# Antibody Fv design against a NifB/NifX family protein

The target is a NifB/NifX family molybdenum-iron cluster-binding protein from Cerasicoccus.

Target sequence: MTITQNIHRLAVPVETNDGLDSKICPHFGKAPFFALVDTDGSNFECLTAESARLTGECAPIQGLTQRGCRILFGQNMGRGALLRAHEAGLLIFHAAGCRTVAEILKVHQDGLSIDLPDSALCDHHEHGHHHGHDHCECEH

Starting Fv, numbered sequentially along its heavy (H:) and light (L:) chains: VH: EVQLLESGGGLVQPGGSLRLSCAASGLTSDSYLSTWVRQAPGKGLEWVSGITDRRGSTYYADSVKGRFTISRDNSKNTLYLQMNSLRAEDTAVYYCAKVKYGQNTFEYWGQGTLVTVSS VL: DIQMTQSPSSLSASVGDRVTITCRSSQGFNNLVAWYQQKPEKAPQSLIYANTNLQSGVPSRFSGSGSGTDFTLTISNLQPEDFATYYCQQFDGGLYTFGGGTKVEIK

Backbone model:
Amino acid sequence: MTITQNIHRLAVPVETNDGLDSKICPHFGKAPFFALVDTDGSNFECLTAESARLTGECAPIQGLTQRGCRILFGQNMGRGALLRAHEAGLLIFHAAGCRTVAEILKVHQDGLSIDLPDSALCDHHEHGHHHGHDHCECEH
Amino acid sequence: EVQLLESGGGLVQPGGSLRLSCAASGLTSDSYLSTWVRQAPGKGLEWVSGITDRRGSTYYADSVKGRFTISRDNSKNTLYLQMNSLRAEDTAVYYCAKVKYGQNTFEYWGQGTLVTVSS
Amino acid sequence: DIQMTQSPSSLSASVGDRVTITCRSSQGFNNLVAWYQQKPEKAPQSLIYANTNLQSGVPSRFSGSGSGTDFTLTISNLQPEDFATYYCQQFDGGLYTFGGGTKVEIK
């Protein structure tokens, strides 16, 4: 049996800080919290979105990278955030079939993670109208 | 080149048992989910069972839980399906198939082996 | 188990036609759908994963779309080799469900 032994740190946008039971937030950039955990389930940490960001950062890509995250899970991400994550060399998976961080860990540990598809981008077909929107809304 | 070869199909009476085998060659490393997918004559595809390469976690469709057992022998690179308490509705061509990491799709398939459950 | 309702169950078309096949998932969240082609007496072959991504070597006349619970496979400019049965498939935390299939026949 060949087993991938590398432990990596993953980040998940979440609605609440309930440990591994934290529910996934569907929109990366609107998440109030980010759950950070090693792929073996150890070293859980939950950050507010503001705490996760570096100064001047809209989406917390560099902040999460600086904290050692190599993996992001999400459902919808802004185009800018996705580009920055790819440029940072992060592996990005879709949370398909998962509702909690614990379920993400199980799916990932079993090797059943699905690469984040282009269809998971935030809707950048809002007909080009951005009045009244947060500047980070489509970059999340 | 990845090749999957099923064997062990045949005719069996209702209530009987049968064990299918799937020999794999050409696979070298990446985490795959190994699965059985069946297709009754003239019907659609039905996923039956899977076993993960990483932890050996097993998964079953509701239609076969408690009757079928999936297993692996890594030293022989062989996947098994033990089928017990067989019913007429289990009649199908059984494919072994492997899921590719990152896509979670059935990428490699065998040619299938026919199981007929009939008196 | 999740159900995938696929329609139509069959259709007749001519070479050059545009055909559309749909799947609906009974699960209301986190759906990613794959599409497969199966020719008679052959194992299925993967066409599309994660709703829209073409597998390597699949012609660009195949496209996938959809989100939420409704998903579509479109074949533009249908070719003779495209007459086959098509299946959608979804993953749910370790479980897999196929649609009932759509047979595309030559008119």

All structures and binding outcomes here come from computation, not measurement.

## H:R54L + L:L32F

H:R54L + L:L32F underperforms badly in silico. In the parent sequence, H:Arg54 of CDR-H2 hydrogen-bonds to the backbone of target His108 and rests against Asp110 and Gly111, while L:Leu32 of CDR-L1 lies on target His94, Ala96 and Ile114. Leucine cannot make that side-chain hydrogen bond, and phenylalanine may crowd its site. The mutant cannot be placed reliably on the target, so either could be responsible.

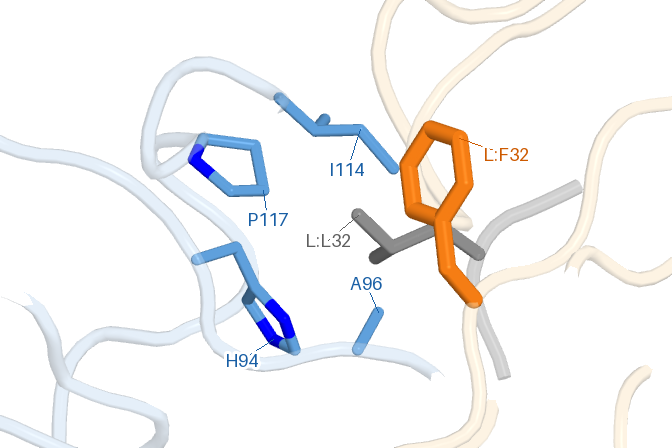
L:L32F beside target His94, Ala96, Ile114 and Pro117, with the old side chain gray, the new one orange and the target blue. In every panel, a dashed line is a polar contact in that particular model; the discussion ignores those that don't recur across predictions.

## H:R54Y + H:N104D

The modelled interface deteriorates sharply with H:R54Y + H:N104D, and no dependable binding mode emerges. Tyrosine puts a rigid ring where arginine reached the target's His108 backbone. H:Asn104 of CDR-H3 hydrogen-bonds to the backbone of target Leu112 and touches Ile114. Aspartate has no amide to donate a hydrogen bond and may be costly to bury there.

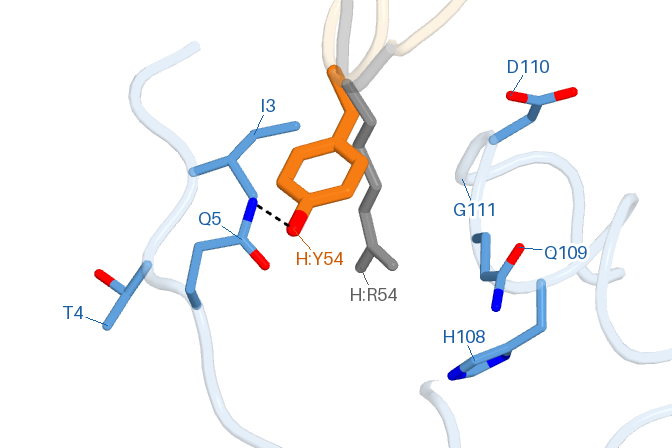
H:R54Y near target Thr4, Gln5 and His108 through Gly111.

## L:N51D + L:F91W

L:N51D + L:F91W is predicted to destabilize the complex severely. L:Asn51 of CDR-L2 only grazes target Ser119, whereas L:Phe91 of CDR-L3 sits against target Val107 and Leu112. The larger indole may not fit this hydrophobic patch, but the mutant's placement is too uncertain to separate that from the added charge.

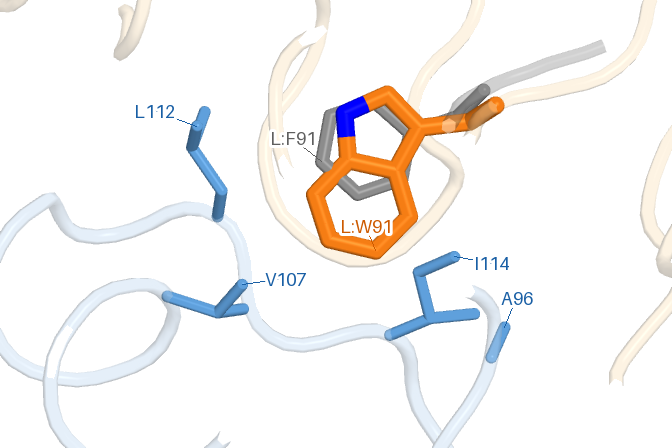
L:F91W among target Ala96, Val107, Leu112 and Ile114.

## H:Q103W + L:L32H

H:Q103W + L:L32H is expected to reduce affinity greatly. H:Gln103 of CDR-H3 just brushes target Ile114, and tryptophan adds considerable bulk there. Histidine substitutes a polar ring for the leucine on target His94, Ala96 and Ile114. Without a trustworthy model of the complex, poor fit at either site remains possible.

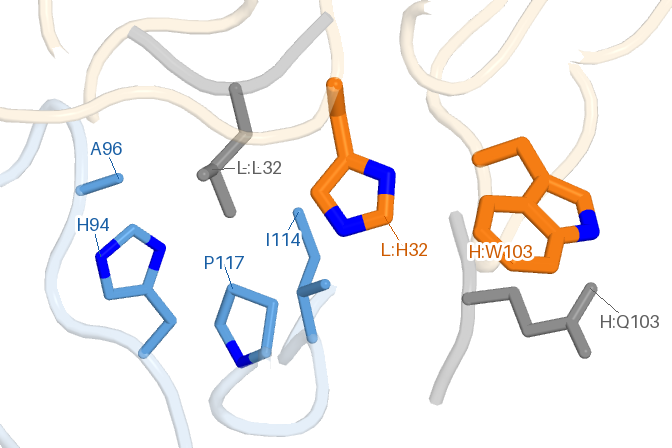
L:L32H and H:Q103W with target His94, Ala96, Ile114 and Pro117.

## L:N30H + L:N53K

With L:N30H + L:N53K, the mutant underperforms in silico. L:Asn30 of CDR-L1 hydrogen-bonds to target Gln75 and the Cys98 backbone, lies against Ala96, and pairs backbone to backbone with Gly97. L:Asn53 of CDR-L2 only skims target Pro117 and Asp118. Histidine may be unable to reproduce the compact amide's bonding geometry, although the new contacts are unresolved and lysine may contribute.

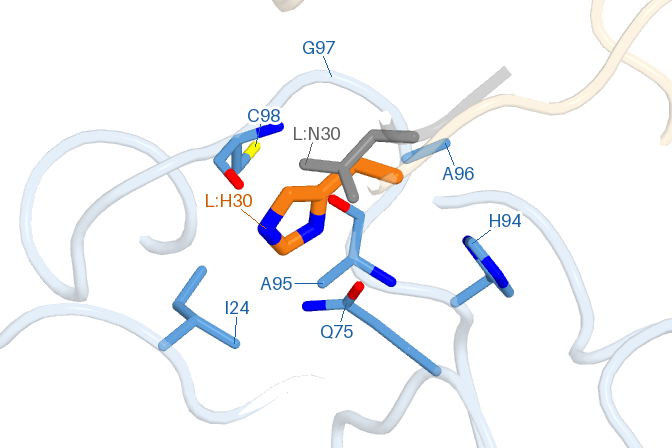
L:N30H near target Gln75 and His94 through Cys98.

## H:G102R

The single mutation H:G102R is predicted to stabilize the complex. H:Gly102 of CDR-H3 offers only a backbone hydrogen bond to target Asp115. Arginine keeps it, adds another to the Ser113 backbone, packs against Phe93 and Asp115, and forms a salt bridge with Asp115. A long, positively charged side chain appears well matched to an aromatic surface beside an acid. This mutant becomes the parent sequence.

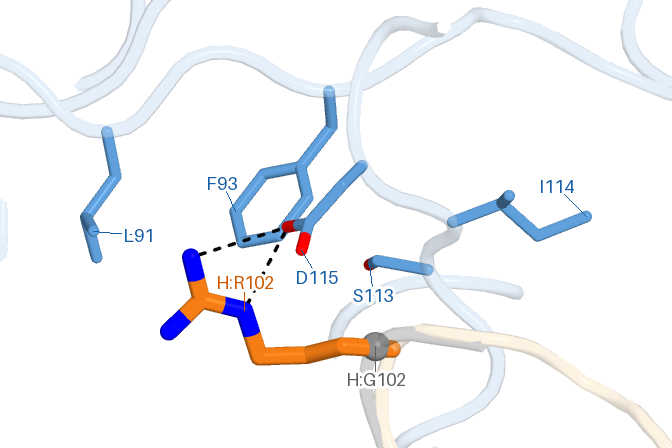
H:G102R with target Phe93, Ser113, Ile114 and Asp115.

## H:D30E + H:R102G

The modelled interface deteriorates under H:D30E + H:R102G. Position H:30 in CDR-H1 makes no lasting target contact with either acid. Restoring glycine at H:102 removes the salt bridge, the packing and the Ser113 bond, leaving only the backbone bond to target Asp115. New contacts from H:Tyr59 and L:Gly93 do not compensate. The result agrees with the benefit seen for arginine alone, and the parent sequence stays.

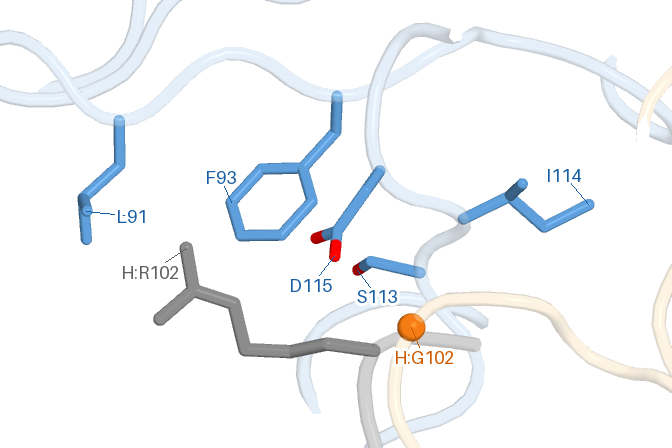
H:R102G with target Phe93, Ser113, Ile114 and Asp115.

## H:N104M + L:T52L

H:N104M + L:T52L is expected to reduce affinity. Methionine packs against target Leu112 and Ile114 but gives up asparagine's hydrogen bond to the Leu112 backbone. In CDR-L2, leucine touches target Ser119 just as threonine does. Meanwhile, L:Phe91 loses target Val107 and gains Ile114, suggesting that extra bulk at H:104 may disturb the neighboring packing.

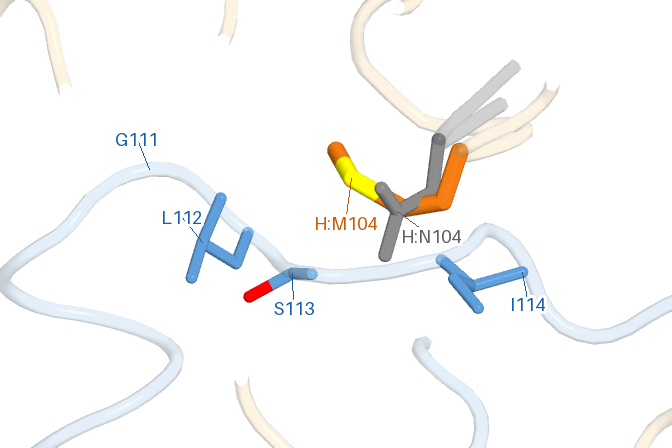
H:N104M beside target Gly111 through Ile114.

## H:N104M + L:L32Y

H:N104M + L:L32Y underperforms by a wide margin in silico. Methionine again trades the hydrogen bond for packing, and L:Phe91 again loses target Val107. L:Leu32 touches target His94, Ala96, Ile114 and Pro117 in this parent sequence, but tyrosine keeps only Ala96 and Ile114. Peripheral gains on target Leu112 and Pro117 do not offset the losses. Since the previous mutant shares the methionine, the steeper decline suggests that the ring fits poorly.

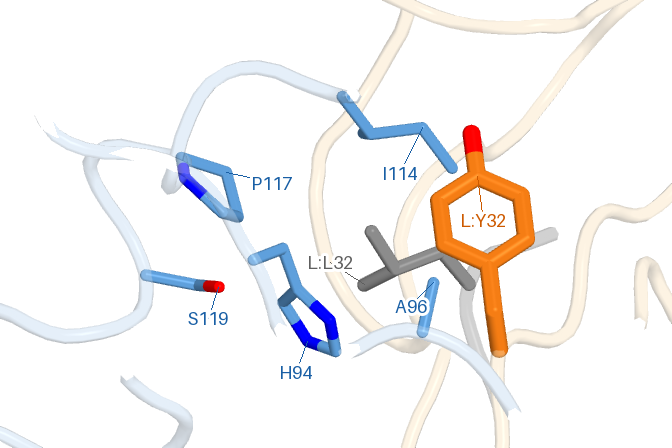
L:L32Y with target His94, Ala96, Ile114, Pro117 and Ser119.

## H:R102P + L:L32M

A large predicted destabilization of the complex follows H:R102P + L:L32M. Proline cannot form arginine's salt bridge with target Asp115, and it lacks a backbone NH for hydrogen bonding. Methionine remains hydrophobic but loses the branched shape that leucine presents to target His94, Ala96, Ile114 and Pro117. The binder finds no well-defined position, and the two effects cannot be separated.

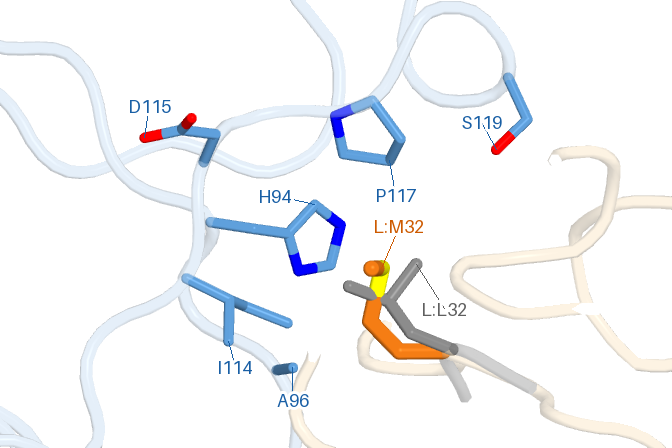
L:L32M near target His94, Ala96, Ile114 and Pro117.

## L:F91M

On its own, L:F91M is expected to reduce affinity. Phenylalanine spans target Val107 and Leu112, while methionine reaches only Leu112. A new hydrogen bond between the L:Ala50 backbone and target Ser119 does not make up the difference. Hydrophobicity alone therefore seems insufficient, and the site probably favors the size and shape of a phenyl ring.

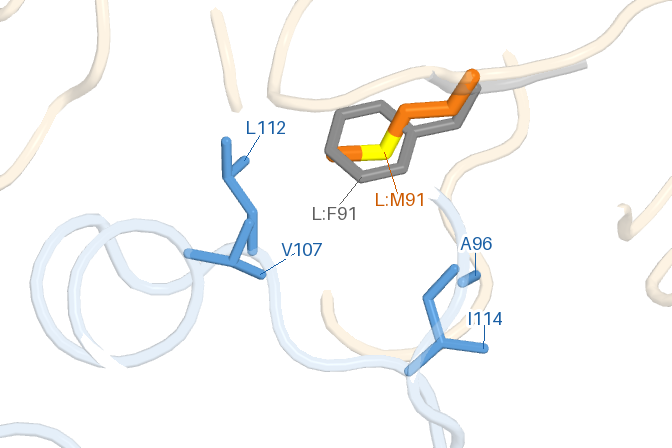
L:F91M among target Ala96, Val107, Leu112 and Ile114.

## H:R54Q + L:G93V

The modelled interface improves with H:R54Q + L:G93V. Glutamine gives up arginine's contacts with target His108, Asp110 and Gly111, and hydrogen-bonds to Gln5, which arginine only rests against. In CDR-L3, L:Gly93 hardly meets the target, but valine packs against Glu103 and Val107 on a helix, plausibly filling empty space. L:Asp92 also gains a salt bridge with target Arg99, although H:Arg55 sits near the like-charged target Lys106. Neither mutation can take sole credit, and both enter the parent sequence.

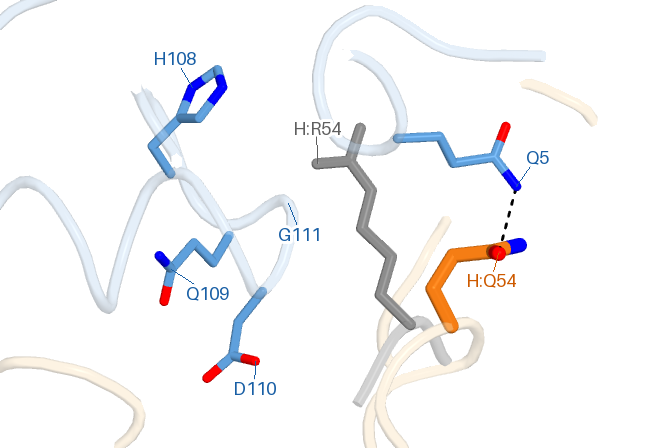
H:R54Q with target Gln5 and His108 through Gly111.

## L:L32F + L:F91Y

For L:L32F + L:F91Y, the modelled interface deteriorates drastically, leaving no credible bound arrangement. Phenylalanine enlarges the residue facing target His94, Ala96, Ile114 and Pro117. Tyrosine adds a hydroxyl to the ring on target Val107 and Leu112. Crowding and an unpartnered polar group are both plausible causes.

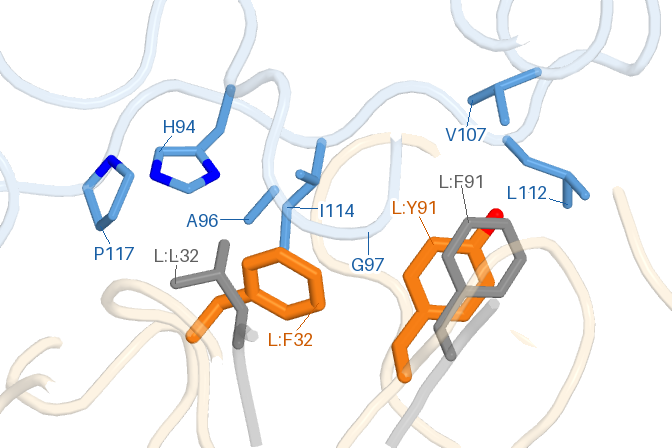
L:L32F and L:F91Y with target His94, Ala96, Val107, Leu112 and Ile114.

## H:D53Q + H:N104G

H:D53Q + H:N104G outperforms the parent sequence in silico. Position H:53 in CDR-H2 has no persistent target contact before or after. H:Asn104 now only packs against target Ile114, and glycine scarcely reaches it. Elsewhere, H:Thr52 gains target Leu112, H:Gln54 gains Asp110, and H:Arg55 is no longer close to Lys106. The mutated residues' own contacts do not explain the gain, which may come from the loops settling differently. Both mutations are kept.

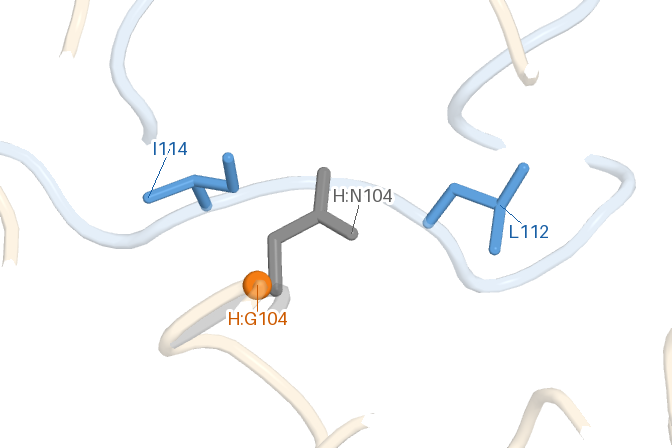
H:N104G beside target Leu112 and Ile114.

## The resulting design

The best design carries H:D53Q + H:R54Q + H:G102R + H:N104G + L:G93V. It far outperforms the starting Fv in silico, and its interface is modelled with confidence.

Final sequence: VH: EVQLLESGGGLVQPGGSLRLSCAASGLTSDSYLSTWVRQAPGKGLEWVSGITQQRGSTYYADSVKGRFTISRDNSKNTLYLQMNSLRAEDTAVYYCAKVKYRQGTFEYWGQGTLVTVSS VL: DIQMTQSPSSLSASVGDRVTITCRSSQGFNNLVAWYQQKPEKAPQSLIYANTNLQSGVPSRFSGSGSGTDFTLTISNLQPEDFATYYCQQFDVGLYTFGGGTKVEIK

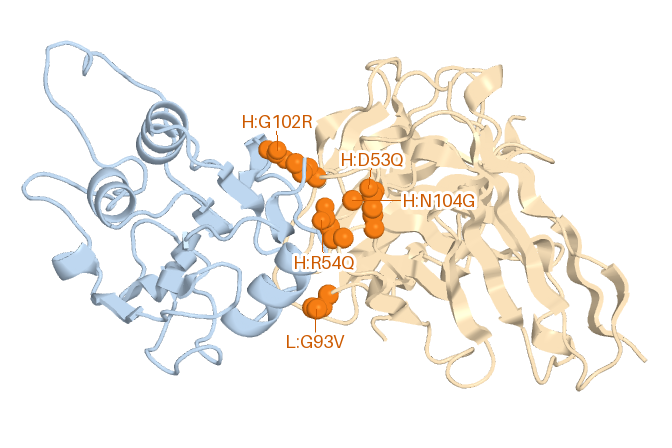
The whole final complex, with the target pale blue, the binder pale orange and side chains that differ from the start as orange spheres.

## What this target wants from a binder

The predictions favor closely fitted hydrophobic side chains at the center. L:Leu32 covers target His94, Ala96 and Ile114, and L:Phe91 covers Val107, Leu112 and Ile114. L:Val93 extends the packing to target Cys98, Glu103 and Val107, while H:Leu33 meets Leu112.

Around this center, the models favor specific polar partners. Arginine at H:102, facing target Phe93 and Asp115, is the only gain shown by a single mutation. L:Asn30 hydrogen-bonds to target Gln75 and the backbone of the Ala95 to Cys98 loop. Target Asp110 takes a salt bridge from H:Arg55 and hydrogen bonds from H:Ser57 and H:Tyr59, though those binder positions were never varied. A flexible polar residue appears to suit H:54, where glutamine ends up hydrogen-bonded to target Thr4, and H:104 can do without a side chain.

The predictions discourage rings or methionine at L:32, methionine or larger aromatics at L:91, histidine at L:30, glycine or proline at H:102, leucine or tyrosine at H:54, and aspartate or methionine at H:104. Most of these appeared only in double mutants, so the individual warnings are tentative.